Q: Which surface of the target does the binder cover? The target is a hydrolase from Gammaproteobacteria, possibly a single domain of it, and the binder is a nanobody.

Target sequence: MNDSIEHIGTTRLLRIAPQGPALDANGLRDLVGDALGHQAEWIAIPVQRLSPDFFELRSGMAGQWLQMLVNYRLRFAVLGDVSGYRAQSESLDAWITECNRGRDGCFVADWDALQTRLSASAS

Starting nanobody: EVQLVESGGGLVKPGGSLRLSCAASGFTISTDLMAWFRQAPGKEREFVSAISPQGETFYARSVKGRFTISRDNAKNSLYLQMNSLRAEDTAVYYCAARLGPRHRRGRPFGFYWGQGTLVTVSS

A: It covers two helical stretches and the loops beside them, a surface that mixes hydrophobic, polar and charged side chains. Every structure and binding effect here is computed, not measured. Numbering is sequential along each chain and follows no antibody scheme. The variants form a ranked series, in which each round mutates the best nanobody so far, the running best.

Q: Does the F58->L/R105->P variant bind more tightly than the starting nanobody?

A: Yes, it is predicted to bind more tightly, and it becomes the running best. The starting design cannot be placed reliably on the target, so there are no earlier contacts to compare. Now L58, in CDR2, rests against target R29, V32 and Y72, whose nonpolar portions plausibly suit leucine. P105, in CDR3, makes no lasting contact, though proline could stiffen the loop. This round cannot divide the credit between them.

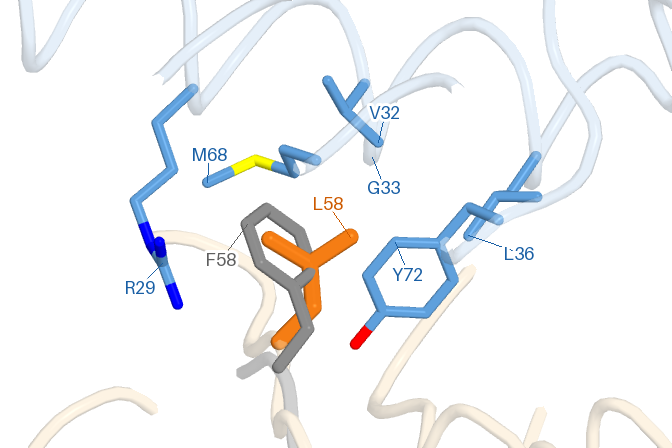
F58->L beside target R29, V32 and Y72, with the old side chain gray, the new one orange and target residues blue. Each close-up shows one of several predicted models, with close polar atoms joined by dashes; the text goes by what most predictions agree on, which may be fewer bonds.

Q: If the running best acquires G100->S, which way does binding move?

A: Probably nowhere; the prediction stays flat, and G100 is retained. This CDR3 glycine only grazes target R73, and serine finds no stable partner, so little is lost or gained.

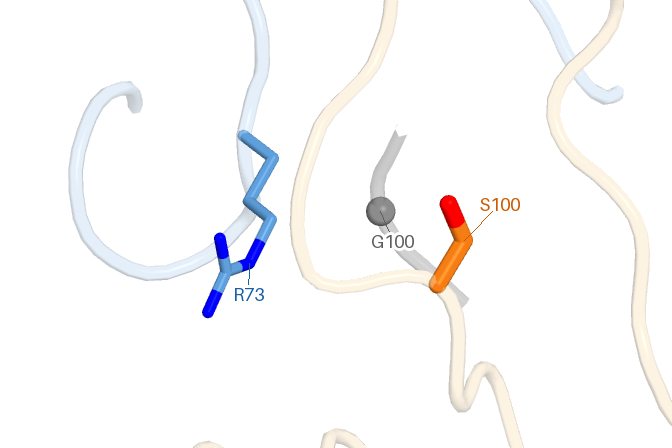
G100->S near target R73.

Q: Is S52->A/Q54->V better, worse or a tie?

A: Better, by prediction, and both CDR2 mutations carry forward. A52 lies against target N71 and Y72 as serine does, while V54 touches N71 more lightly than glutamine. Elsewhere, the backbone of binder F111 gains a hydrogen bond to target Q39. Less polar side chains may be easier to bury here, but the local contacts do not clearly explain the gain.

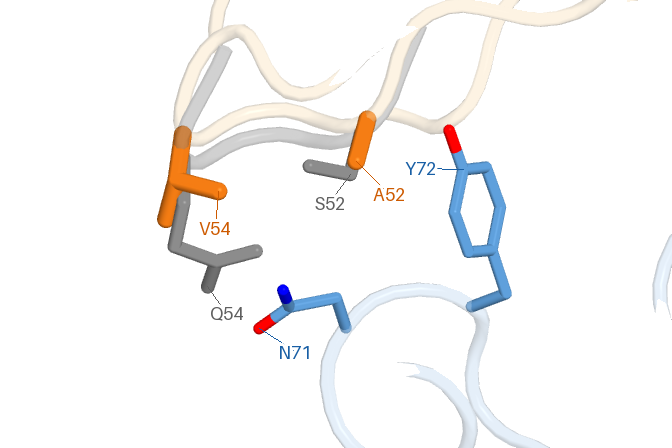
S52->A/Q54->V beside target N71 and Y72.

Q: Can L58->N be regarded as beneficial for engaging the target?

A: No, it is predicted to be detrimental, so L58 stays. Asparagine keeps contact with target Y72 and forms hydrogen bonds there and to the backbone of R29, but gives up leucine's packing against R29 and V32. Binder R98, F109 and F111 also lose contacts. The polar bonds apparently cannot repay the lost hydrophobic fit.

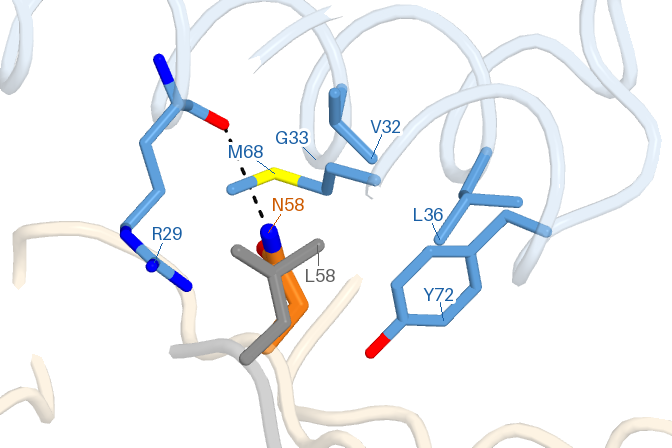
L58->N among target R29, V32, M68 and Y72.

Q: Is R98->S/F109->S predicted to strengthen or weaken binding?

A: It is predicted to weaken it, and the pair is dropped. In CDR3, S98 keeps the backbone hydrogen bond to target R73 but loses arginine's bond to the backbone of target A40. S109 only brushes target E41, which phenylalanine leans against. Serine may simply lack the reach, although either mutation could be responsible.

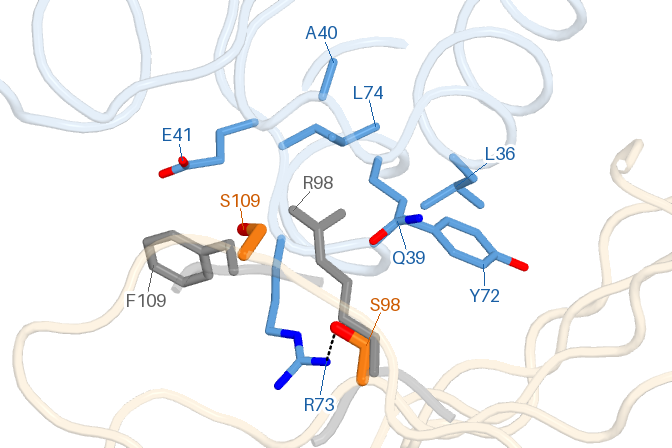
R98->S/F109->S near target A40, E41 and R73.

Q: Does the E56->K variant bind more tightly than the running best?

A: No; predicted binding is far weaker, and E56 stays. This CDR2 glutamate hydrogen-bonds to target N71 and lies against Y72. Lysine keeps only the backbone bond to Y72, and binder F111 loses its bond to target Q39. Lysine cannot accept a hydrogen bond as glutamate can, and its positive charge may be unwelcome near target R29.

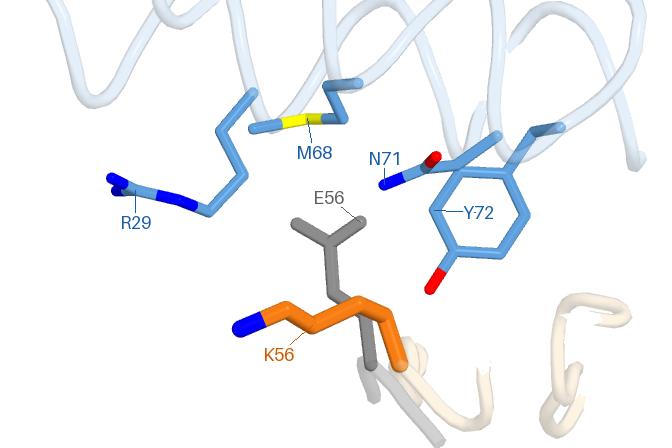
E56->K beside target R29, M68, N71 and Y72.

Q: Suppose the running best acquires G110->F. Where does binding go?

A: Upward, the prediction says, and F110 joins the running best. Glycine hardly reaches target Q39, whereas phenylalanine settles against target L36 and bonds to Q39 through its backbone. Covering that leucine is a likely source of the gain.

The surroundings shift too. Binder T57 and F109 gain backbone bonds to target R29 and Q39, respectively, while binder F37 loses its packing with L36 and F111 its bond to Q39. Binder R98 lets go of target A40 and sits near the similarly charged R73.

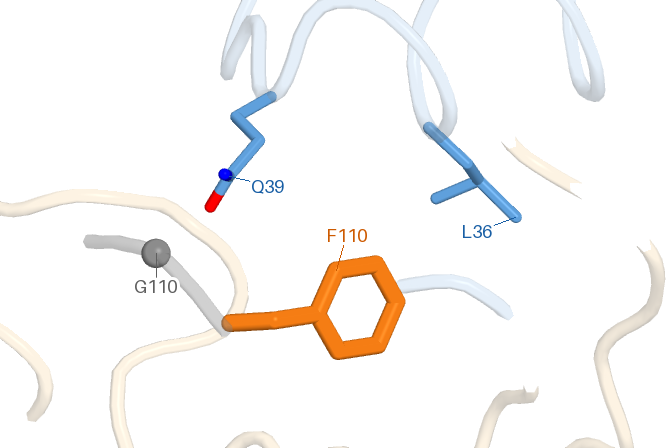
G110->F beside target L36 and Q39.

Q: How does V54->I/F110->H rank: better, worse or tied?

A: Worse in the predictions, so neither is kept. I54 meets target N71 just as valine now does, but H110 loses the hold on target L36 and Q39. Binder F109 also parts from Q39, and new contacts from binder R98 and F111 do not compensate. The more polar histidine ring is the likelier cause, though it is not tested alone.

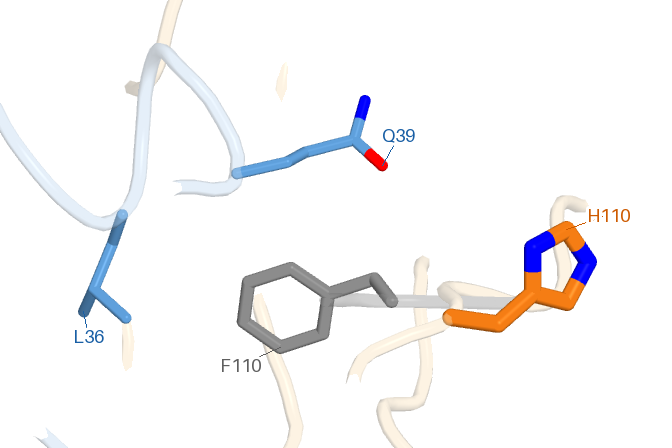
F110->H beside target L36 and Q39.

Q: Is F109->G beneficial for engagement of the target?

A: No, it is predicted to be inconsequential, and F109 remains. Phenylalanine touches target L36, Q39, E41, R73 and L74 and makes a backbone bond to Q39, while glycine merely skims Q39. The contacts do not explain this tie, which cautions that a well-connected residue can still be dispensable.

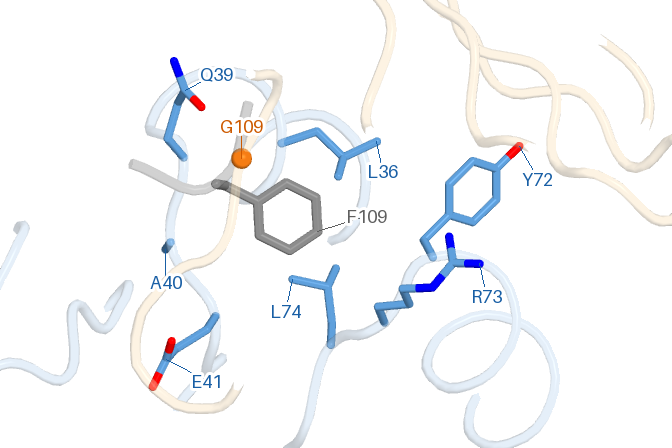
F109->G among target L36, Q39, E41, R73 and L74.

Q: Should T31->L strengthen or weaken binding?

A: It is expected to weaken it, so T31 stays. The backbone of this CDR1 threonine hydrogen-bonds to target R73. Leucine leaves only a faint contact there, and binder F109 loses its backbone bond to target Q39. The side chain may act indirectly, by shaping the loop.

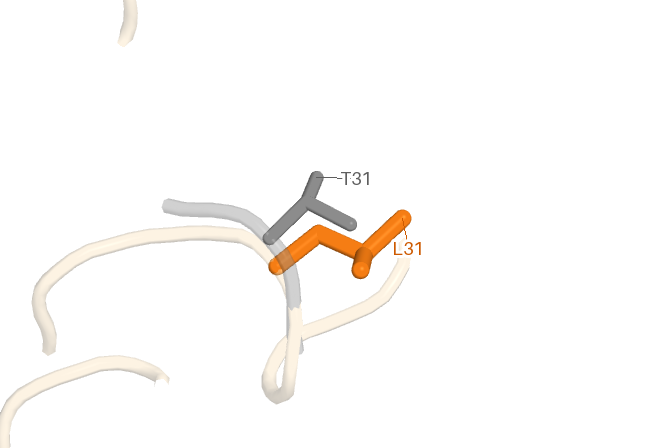
T31->L, with no target residue close enough to be drawn.

Q: Does the P101->Q variant hold the target more tightly than the running best?

A: Yes, modelled binding is tighter, and Q101 carries forward. Proline only grazes target R73, and glutamine has no persistent contact of its own. However, binder L33 now meets R73, and the backbone of binder A50 bonds to target Y72. Removing a rigid proline from CDR3 may let the neighbouring parts settle more closely.

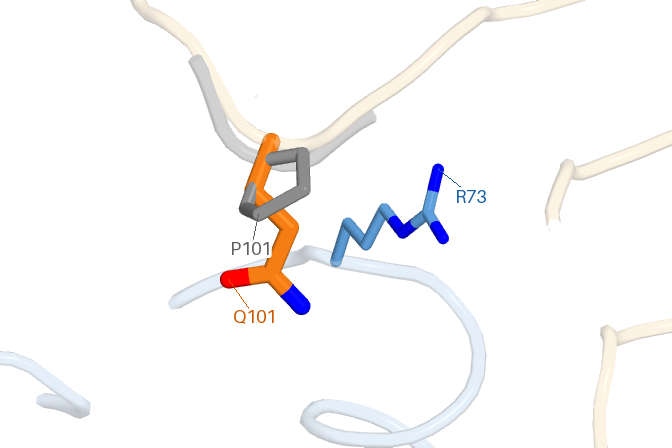
P101->Q near target R73.

Q: With F109->D added, which direction does binding take?

A: Downward, according to the prediction, and F109 is retained. Aspartate holds none of phenylalanine's contacts with target L36, Q39, E41, R73 and L74. Binder F110 also comes off L36, and binder A50 loses its bond to target Y72. Since glycine is tolerated here, the missing ring is an unlikely explanation by itself. More plausibly, a negative charge fits poorly beside target E41 and the leucines.

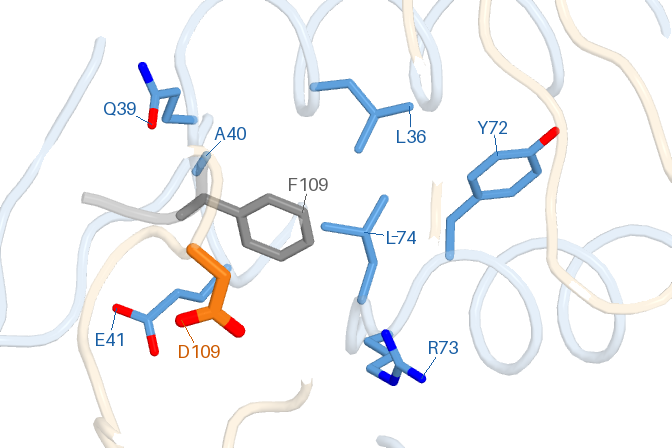
F109->D among target L36, Q39, E41, R73 and L74.

Q: Better, worse or a tie for L58->F/L99->I?

A: Far worse, as computed, and both are discarded. Binder position 99 scarcely meets target R73 with either side chain. F58 adds contacts with target G33 and M68 but loses leucine's backbone bond to Y72. Also gone are binder A50's bond to Y72, binder L33's packing with R73 and the salt bridge from binder E56 to target R29. The larger ring may wedge CDR2 out of place, though a contribution from I99 cannot be excluded.

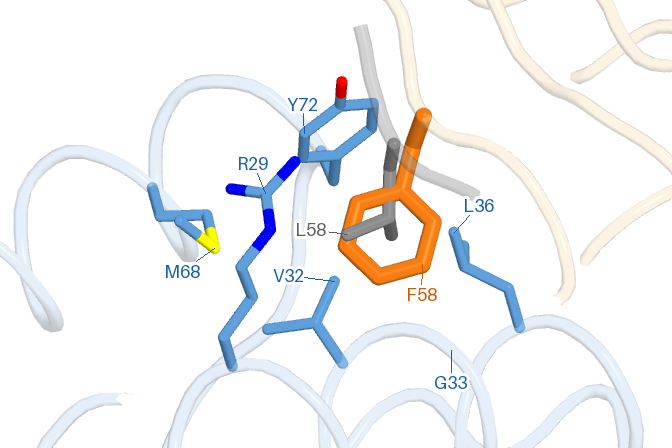
L58->F among target R29, V32, G33, M68 and Y72.

Q: Can E56->L/T57->E be counted as beneficial?

A: No, the pair is predicted to be detrimental and is not kept. L56 still lies against target M68 and Y72, but cannot make glutamate's salt bridge to R29 or hydrogen bond to N71. E57 loses threonine's backbone bond to target R29 and only brushes Y72. Binder L58 gains contact with target L36, yet packing seems a poor substitute for these polar links.

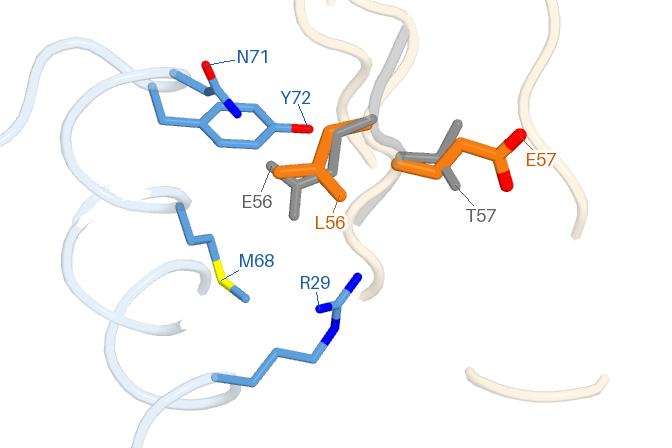
E56->L/T57->E beside target R29, M68, N71 and Y72.

Q: Does T31->D/Q101->P strengthen or weaken predicted binding?

A: It weakens predicted binding greatly, so T31 and Q101 stay. Locally, little changes: D31 keeps the backbone bond to target R73, and neither residue at 101 has a stable contact. Elsewhere, binder D32 gains a salt bridge to R73 and binder F111 meets target Q39, but binder L33, T57 and F109 lose contacts with target R73, R29 and L36, respectively. Restoring proline undoes a favorable mutation and probably explains part of the drop; aspartate's share is unresolved.

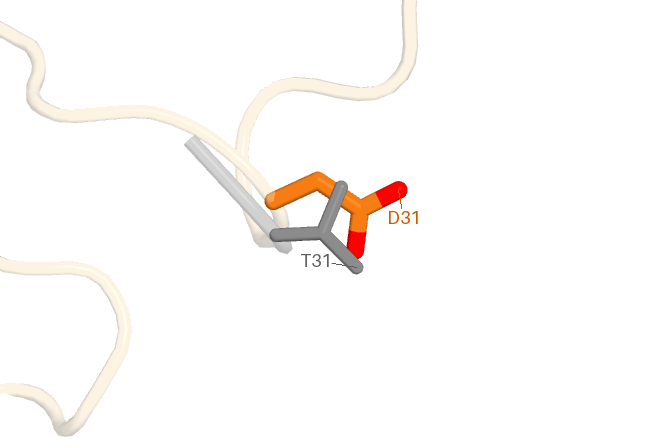
T31->D, with no target residue near enough to appear.

Q: Does the D32->E/G100->S variant bind more tightly than the running best?

A: No; computed binding is much weaker, and the running best stands. E32 forms a salt bridge with target R73, which aspartate hardly reaches, and binder G106 gains a backbone bond to target T10. But S100 loses the backbone bond that glycine now makes to R73, and binder L33, A50 and E56 lose links to target R73, Y72 and R29, respectively. The earlier tie for G100->S comes from a design lacking that glycine bond, so E32 cannot take the blame alone.

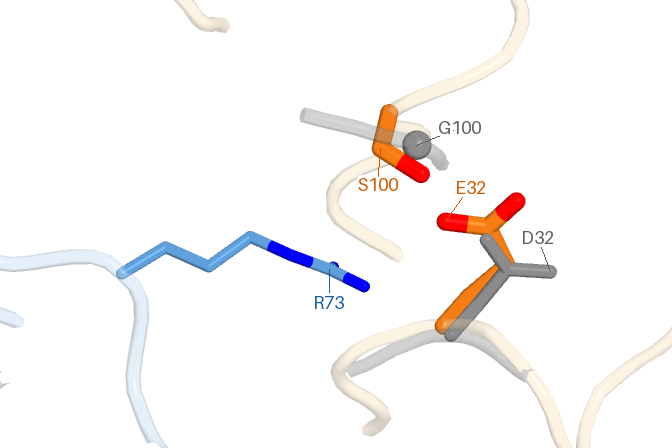
D32->E/G100->S near target R73.

Q: Which design ranks best overall?

A: The one carrying S52->A/Q54->V/F58->L/P101->Q/R105->P/G110->F. It is predicted to bind far better than the start, and its interface is modelled with confidence.

Its sequence is: EVQLVESGGGLVKPGGSLRLSCAASGFTISTDLMAWFRQAPGKEREFVSAIAPVGETLYARSVKGRFTISRDNAKNSLYLQMNSLRAEDTAVYYCAARLGQRHRPGRPFFFYWGQGTLVTVSS

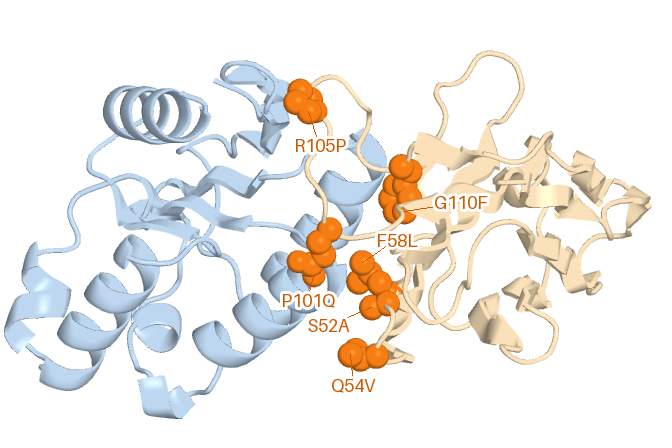
The whole final complex, with the target pale blue, the binder pale orange and side chains that differ from the start as orange spheres.

Q: What does this target want from a binder?

A: The predictions favor a CDR2 fitted closely around target R29, N71 and Y72. That means glutamate at binder position 56 for its salt bridge and hydrogen bond, and a medium-sized hydrophobic leucine at 58. Small nonpolar residues at 52 and 54 are favored as a pair.

In CDR3, they favor phenylalanine at 110 against target L36 and Q39, and glutamine over proline at 101. Target R73 is held by the backbones of binder T31 and G100 and the side chain of L33. In the framework, binder F37 and F47 cover target L36, and binder R61 pairs with target D30 and D34, although no round tests these positions.

The predictions disfavor lysine at binder position 56, asparagine at 58, leucine at 31 and aspartate at 109, where glycine is tolerated. On the less certain evidence of paired mutations, they also disfavor leucine at 56, phenylalanine at 58, histidine at 110, and a salt bridge to target R73 gained at the expense of the surrounding packing and backbone bonds.